# Design review: a minibinder against a bacterial PIN domain protein

The surface covered by the binder was a largely hydrophobic stretch of helices and loops on a bacterial PIN domain-containing protein. One part offered a tyrosine and a phenylalanine, another a cluster of leucines, with backbone groups available for hydrogen bonds. All structures and binding effects described here were predicted by computation, and none was measured.

Target sequence: MNFDPSRFSPMSVADSCAVWNMLSSQRLNRAAVGANLHFCITPAVLYECLFKPRKNISQEQTELMGQLRTERDAGRFPVQGCSLDDLLAVLSKIPKGLGAGELSCIATAYGIRSIAFMTDERLARREAEGKLGLSVETTPRLYGYLHYHKHLNDGDHNAVIAEHEKFERRPLTKFFQDTYEEAMRCRLMVATTNADASGQSEGIGEENAQGGAPS

Starting binder, 94 residues: DKIKSLIKKLENIPDNPEERKKLIKEILDEMIKLLKSIDDDDEDKKDLRDQIKFLIKKIKKYLKKDDDENDKEWKEFKQDIYNLLQMVYIDMNR

Structure prediction before any mutation:
Amino acid sequence: MNFDPSRFSPMSVADSCAVWNMLSSQRLNRAAVGANLHFCITPAVLYECLFKPRKNISQEQTELMGQLRTERDAGRFPVQGCSLDDLLAVLSKIPKGLGAGELSCIATAYGIRSIAFMTDERLARREAEGKLGLSVETTPRLYGYLHYHKHLNDGDHNAVIAEHEKFERRPLTKFFQDTYEEAMRCRLMVATTNADASGQSEGIGEENAQGGAPS
Amino acid sequence: DKIKSLIKKLENIPDNPEERKKLIKEILDEMIKLLKSIDDDDEDKKDLRDQIKFLIKKIKKYLKKDDDENDKEWKEFKQDIYNLLQMVYIDMNR
Repeated sequence: MNFDPSRFSPMSVADSCAVWNMLSSQRLNRAAVGANLHFCITPAVLYECLFKPRKNISQEQTELMGQLRTERDAGRFPVQGCSLDDLLAVLSKIPKGLGAGELSCIATAYGIRSIAFMTDERLARREAEGKLGLSVETTPRLYGYLHYHKHLNDGDHNAVIAEHEKFERRPLTKFFQDTYEEAMRCRLMVATTNADASGQSEGIGEENAQGGAPS
Repeated sequence: DKIKSLIKKLENIPDNPEERKKLIKEILDEMIKLLKSIDDDDEDKKDLRDQIKFLIKKIKKYLKKDDDENDKEWKEFKQDIYNLLQMVYIDMNR
């Protein structure tokens, strides 16, 4: 339950919603690249993002698809598949409620323990954590991490929100705000602790970061 | 069950061009049968129909190429078909 903005998995397998949320802001995406974080997708996610037939593609969705193609041409968002055995094991524990994009990502993270599952969907996160004990990352957690380590600065915050809201019908604005504020709080706590350790001792009450995962 | 069997056959296929073509034609035939069994008007199965059509199209494109092109493309094609069959399997059991 705790959100630690100092940590984010070096490699995540992202479902479609996470891919779109990450690409919804160029500032966010470039900061993640600068932080040397890596994201892969599954063949099902690739299909959902770029090959699934669509009747009414908005200008915004067309732009996101173009962005994903550009990122993939640059070698980012490589495709990672899973074995049939891993897929069947996941299906036996999560029999319904999730689609192929989510289940393929979960199976990939299940088979390769160093890869976290990245999703912004509450049900997918709950099933992966609760039934399989998997590490789950979210785009808001990424955002908090990037601020904590100064890959994004305070001047970027409003711009990232504006960029994200342009592209998403269900924006994560509240959750980006929450993780941003938690990242700032945690940095202040570290600075205060370092000042206390360098020769001054103050009150006892210790407060740790208390972040919720986005949902 | 038939899709799971096809996936397992693909995993274990020998490095033999005749066996490759035989299995790919079997997969094509099974996907055509499956597509015909799905009601064109069933909106709940639209994604499944679209996935099967995409798989059929990819197989037909591969089979139109000559043997030299097929041999060069086999590793990538095999992986693509393996992954697409998994996706169809998931959506059939959803």

At the start, binder helix 3 lay against the target's Tyr47, Phe51, Lys52 and Pro53, while helix 1 met its Leu84 and Leu88. Helix 4 reached both the aromatic patch and the leucines. Each round tested one swap in the binder against the baseline, the best design up to that point.

## Round 1: aspartate 50 to leucine

When aspartate 50 was changed to leucine, predicted binding went down. Both side chains rested against the target's Pro53 from helix 3, so the swap gave up a charge without finding a new partner for the added hydrophobic surface. The starting design remained the baseline.

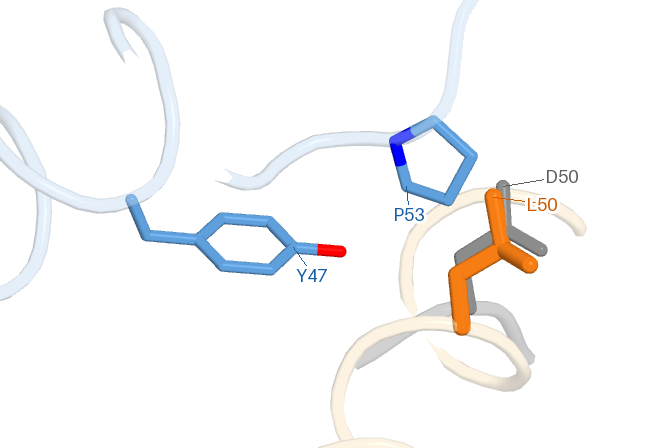
Aspartate 50 to leucine, with the old side chain in gray, the new one in orange, and target Tyr47 and Pro53 in blue. In every panel, a dashed line is a polar contact in that particular model; the description keeps to bonds found in a majority of the models.

## Round 2: isoleucine 90 to tryptophan

Swapping isoleucine 90 to tryptophan was expected to lower affinity sharply. On helix 4, isoleucine had nestled against target Leu87 and Ala100. Tryptophan kept Ala100 and reached Leu91, Leu98, Gly99 and Leu103, but left Leu87. Binder Lys4 and Tyr89 also came away from target Leu88 and Leu91, respectively, suggesting that the large ring disturbed the surrounding fit.

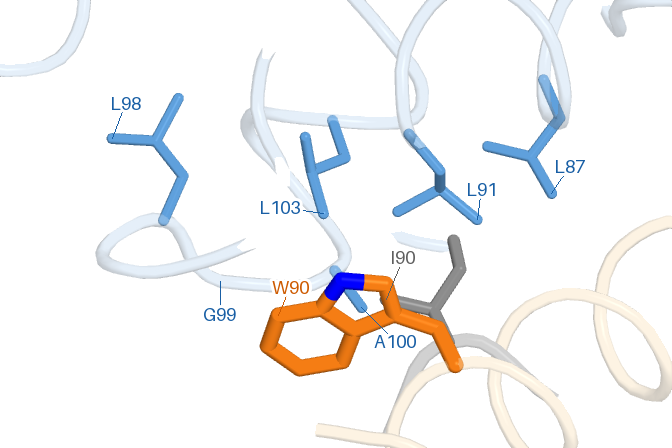
Isoleucine 90 to tryptophan, with target Leu87, Leu91, Leu98, Gly99, Ala100 and Leu103.

## Round 3: glutamine 86 to tryptophan

The glutamine 86 to tryptophan variant was predicted to bind far less tightly than the baseline. This helix 4 glutamine had hydrogen-bonded to the backbone of target Cys82 while leaning on Leu87. Tryptophan lay against target Leu84 and Leu87 without that bond. Binder Met87 gained target Ala100, but binder Lys4 and Tyr89 lost the same leucine contacts as in round 2. Extra packing apparently could not repay these losses.

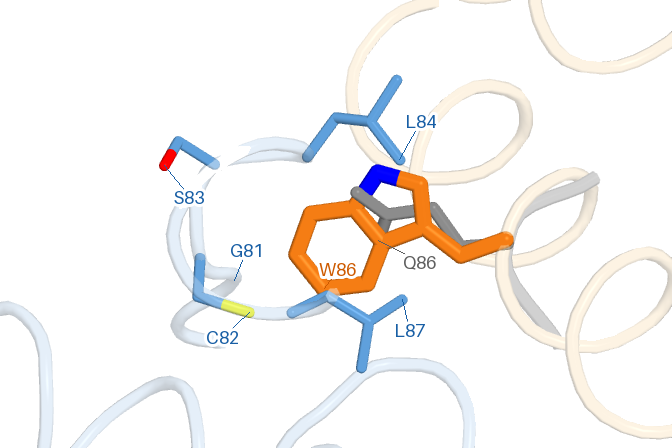
Glutamine 86 to tryptophan, with target Gly81, Cys82, Ser83, Leu84 and Leu87.

## Round 4: glutamate 11 to arginine

Set against the baseline, the glutamate 11 to arginine variant was much weaker in predicted binding. Either side chain only grazed target Leu84 from helix 1. Elsewhere, binder Lys4 lost target Leu88 and binder Tyr89 lost target Leu91, so the charge reversal may have acted indirectly, through how the helices sat.

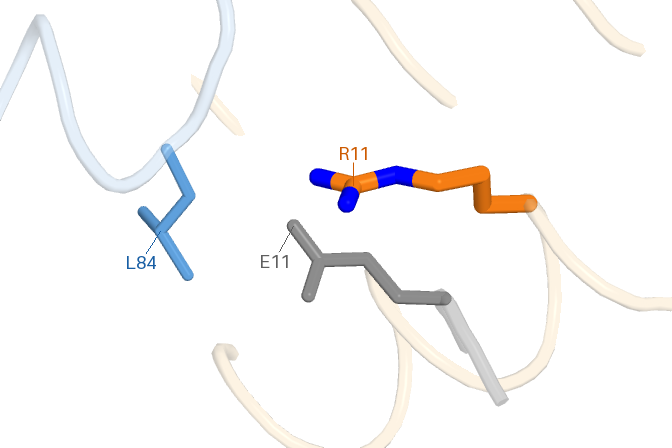
Glutamate 11 to arginine, beside target Leu84.

## Round 5: tyrosine 82 to leucine

Changing tyrosine 82 to leucine made for a worse predicted binder. The helix 4 tyrosine had hydrogen-bonded to the backbone of target Leu84, whereas leucine, shorter and without a hydroxyl, held no lasting contact. Binder Glu11 picked up a bond to that backbone and binder Met87 reached target Ala100, but these gains did not appear to compensate.

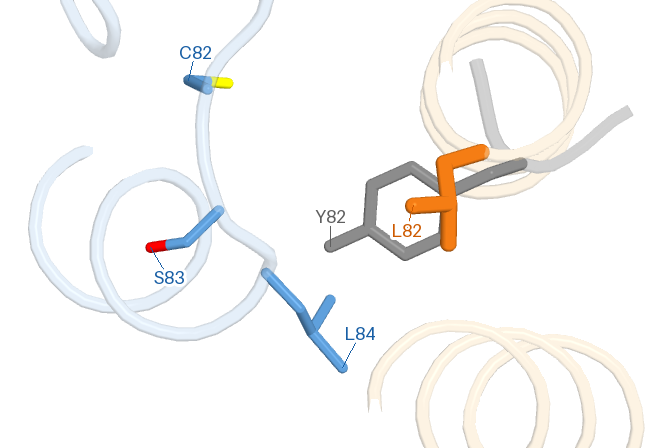
Tyrosine 82 to leucine, with target Cys82, Ser83 and Leu84.

## Round 6: lysine 4 to tryptophan

For lysine 4 to tryptophan, the computed affinity was sharply down. Lysine had rested on target Leu88 from helix 1, and tryptophan covered Leu84 as well. Binder Tyr82 and Met87 gained packing on target Leu84 and Ala100, respectively. However, binder Lys8 left target Leu84, binder Tyr89 left target Leu88, and binder Gln86 lost its backbone hydrogen bond. The ring probably took space that other side chains had used better.

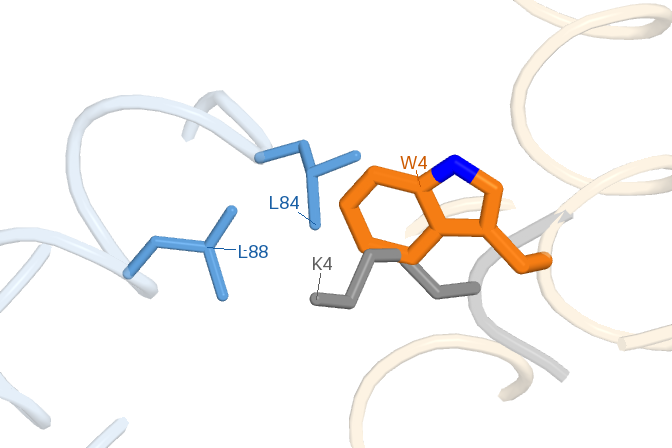
Lysine 4 to tryptophan, with target Leu84 and Leu88.

## Round 7: glutamate 11 to leucine

When glutamate 11 was changed to leucine, predicted binding fell. Glutamate had brushed target Leu84, but leucine found no stable partner, and binder Lys4 slipped off target Leu88. Placing a hydrophobic side chain near a target leucine was not enough to make them pack.

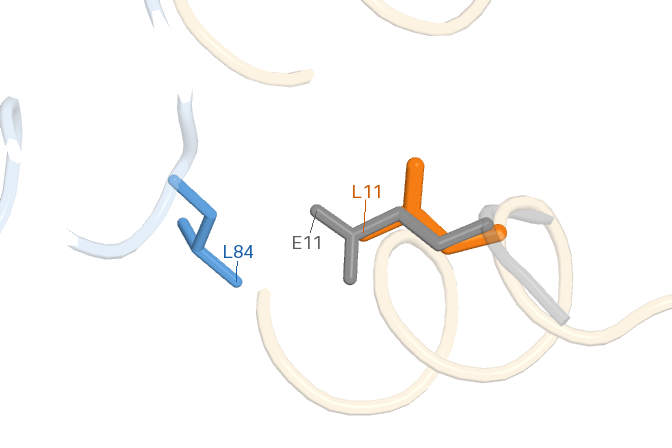
Glutamate 11 to leucine, beside target Leu84.

## Round 8: glutamate 11 to valine

Swapping glutamate 11 to valine was expected to lower affinity greatly. The faint touch on target Leu84 disappeared, although binder Tyr82 gained a hydrogen bond to the backbone of target Cys82. These contacts did not explain the drop. Valine suits helices poorly, but arginine and leucine suit them well and also lost, which pointed to something particular to glutamate.

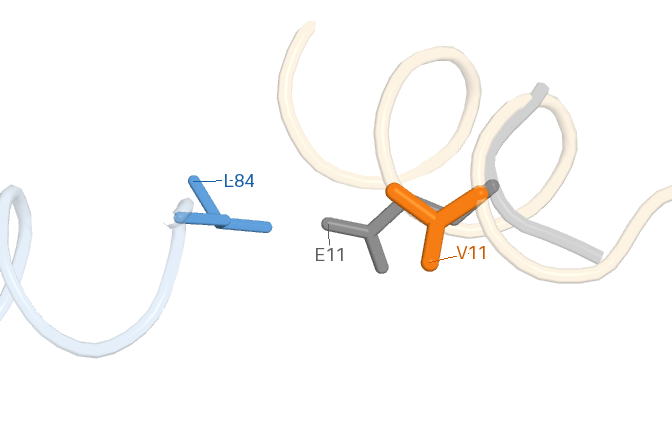
Glutamate 11 to valine, beside target Leu84.

## Round 9: glutamine 51 to valine

The glutamine 51 to valine variant was predicted to bind more tightly than the baseline. Both side chains met target Tyr47 from helix 3, so the gain probably lay in the character of the contact. A compact, nonpolar group can sit against an aromatic ring without the cost of immobilizing a flexible amide and stripping its water. Val51 was carried forward in the new baseline.

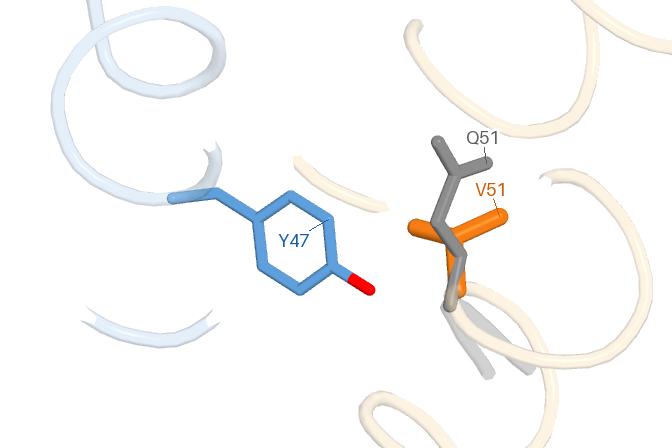
Glutamine 51 to valine, beside target Tyr47.

## Round 10: tyrosine 82 to leucine, with Val51 in place

Compared with the new baseline, the tyrosine 82 to leucine variant was modelled as binding more weakly. The hydrogen bond to the backbone of target Leu84 vanished again, this time with no gains elsewhere. The repeat strengthened the inference that tyrosine's reach and hydroxyl mattered.

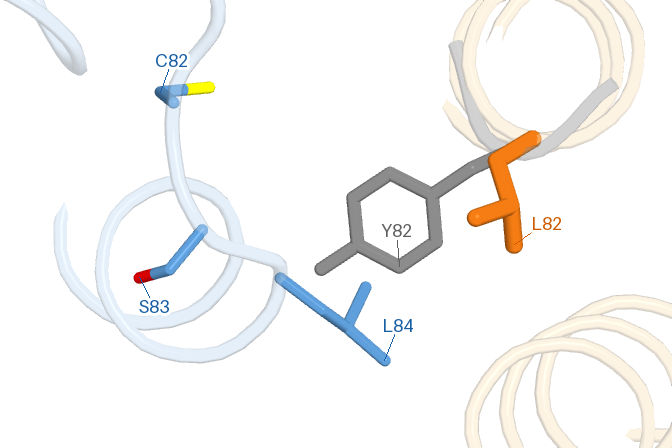
Tyrosine 82 to leucine, shown with target Cys82, Ser83 and Leu84.

## Round 11: phenylalanine 54 to tryptophan

Changing phenylalanine 54 to tryptophan made for a far worse predicted binder. Both rings lay against target Tyr47 and Phe51 from helix 3, so the contacts alone did not account for the loss. The larger indole may have fitted this aromatic patch less neatly.

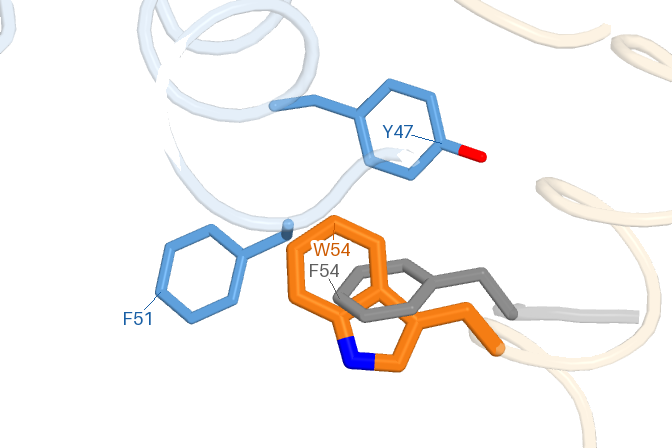
Phenylalanine 54 to tryptophan, with target Tyr47 and Phe51.

## Round 12: glutamate 11 to arginine, with Val51 in place

For glutamate 11 to arginine, the computed affinity was again sharply down. Where glutamate had only skimmed target Leu84, arginine now formed a salt bridge with target Asp85. That apparently favorable contact left the loss unexplained, although exposed salt bridges often contribute little because water competes for both charges.

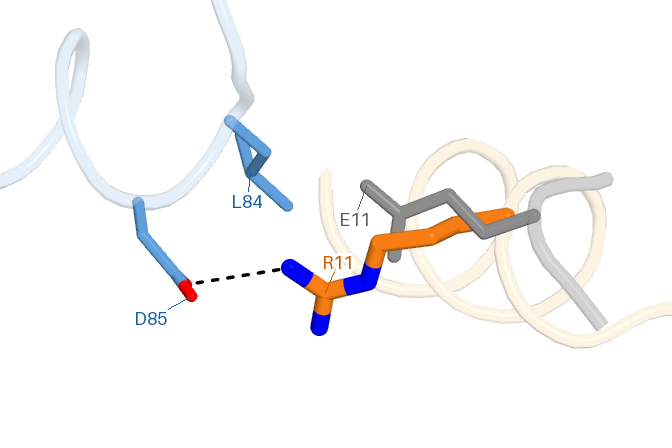
Glutamate 11 to arginine, with target Leu84 and Asp85.

## Round 13: isoleucine 7 to asparagine

When isoleucine 7 was changed to asparagine, predicted binding went down. Isoleucine had pressed against target Leu84 from helix 1, and asparagine hardly reached it. A polar amide was plausibly a poor neighbor for that leucine.

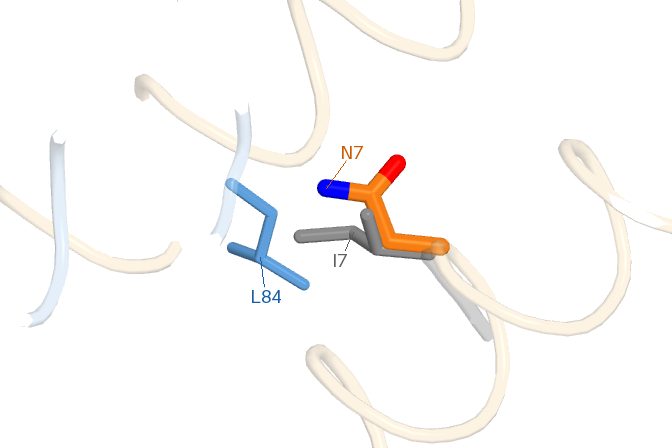
Isoleucine 7 to asparagine, beside target Leu84.

## Round 14: aspartate 50 to phenylalanine

Swapping aspartate 50 to phenylalanine was expected to lower affinity. The ring kept aspartate's contact with target Pro53, and binder Arg94 gained a hydrogen bond to the backbone of target Leu98, so no lost contact explained the result. Since leucine had also fared worse, the position may have preferred a negative charge, perhaps because target Lys52 lay next to the proline.

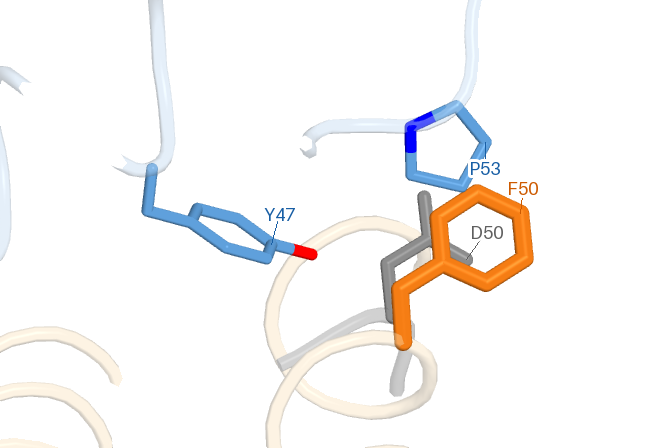
Aspartate 50 to phenylalanine, with target Tyr47 and Pro53.

## Round 15: asparagine 83 to histidine

The asparagine 83 to histidine variant was predicted to bind more tightly than the baseline. On helix 4, histidine kept asparagine's contact with target Pro43 and extended to Gly81, while binder Tyr82 settled onto target Ser83. The modestly larger, still polar ring seemed to fill space along the target loop without displacing its neighbors. His83 joined Val51 in the baseline.

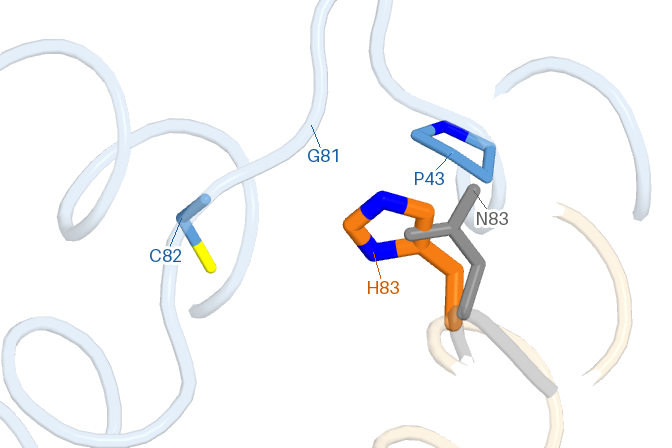
Asparagine 83 to histidine, with target Pro43, Gly81 and Cys82.

## Round 16: isoleucine 7 to alanine

Side by side, the isoleucine 7 to alanine variant and the baseline were predicted to bind about equally. Alanine gave up most of the contact with target Leu84, but binder Tyr82 gained packing there and may have compensated. Asparagine's earlier loss could therefore have reflected polarity more than size, though the baselines differed. Ile7 was retained.

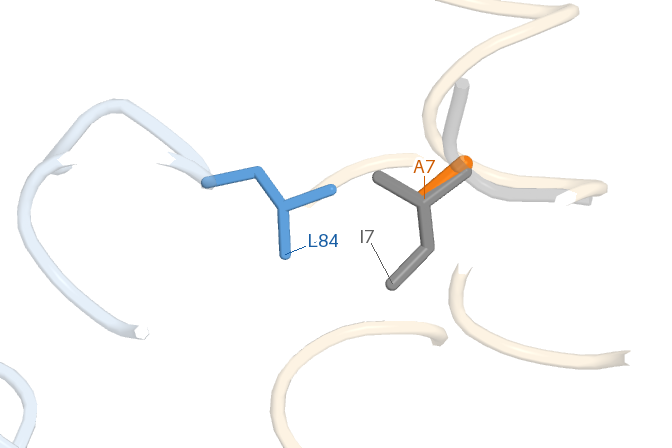
Isoleucine 7 to alanine, beside target Leu84.

## Round 17: lysine 4 to leucine

Changing lysine 4 to leucine left predicted binding essentially unchanged. In this baseline, lysine only brushed target Leu84 and Leu88. Leucine made firmer contact with Leu84, without the disruption seen with tryptophan but also without evident benefit, and the swap was not kept.

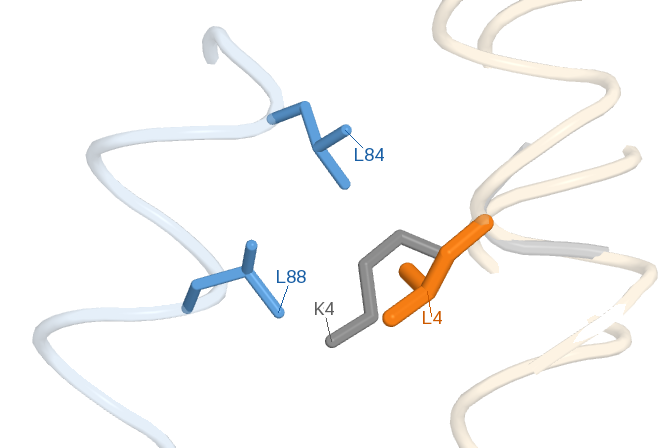
Lysine 4 to leucine, with target Leu84 and Leu88.

## The final design

The best design combined glutamine 51 to valine with asparagine 83 to histidine. It was predicted to be a far better binder than the start, and its interface was modelled with confidence.

Final sequence: DKIKSLIKKLENIPDNPEERKKLIKEILDEMIKLLKSIDDDDEDKKDLRDVIKFLIKKIKKYLKKDDDENDKEWKEFKQDIYHLLQMVYIDMNR

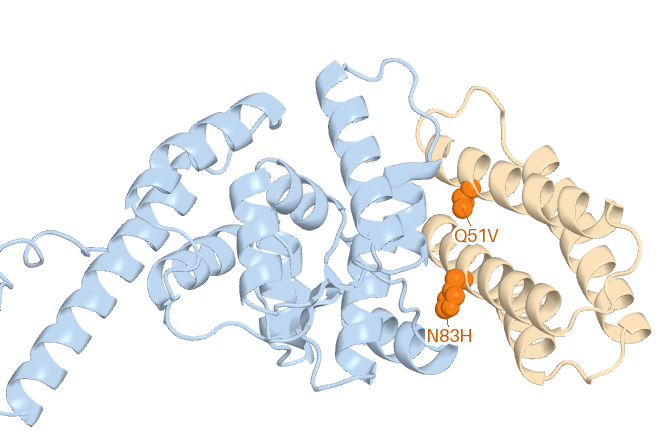
The final complex, with the target in pale blue, the binder in pale orange, and the changed side chains, Val51 and His83, as orange spheres.

## What this target wants from a binder

At the target's aromatic patch, the predictions favored nonpolar side chains of limited size on helix 3: Val51 against target Tyr47, and Phe54 against target Tyr47 and Phe51. Beside target Pro53, they preferred binder Asp50 to either hydrophobic replacement. Binder Asp47 formed a salt bridge with target Lys52, though it was never varied.

On helix 4, they favored polar groups along the target backbone, with Tyr82 bonding to target Leu84, Gln86 bonding to target Cys82, and His83 lying against target Pro43 and Gly81. Binder Ile90 supplied aliphatic packing against target Leu87, Ala100 and Leu103. The untested binder residues Met87 and Tyr89 completed the hydrophobic face, and the terminal Arg94 bonded to the backbone of target Leu98.

On helix 1, where Ile7 and Lys8 covered target Leu84, the predictions tolerated leucine at position 4 and alanine at 7, but disfavored asparagine at 7 and every replacement tried for Glu11, despite its minimal contact. They argued strongly against tryptophan at binder positions 4, 54, 86 and 90. Overall, they favored modest changes in shape that preserved the hydrogen bonds to the target backbone and the packing already in place.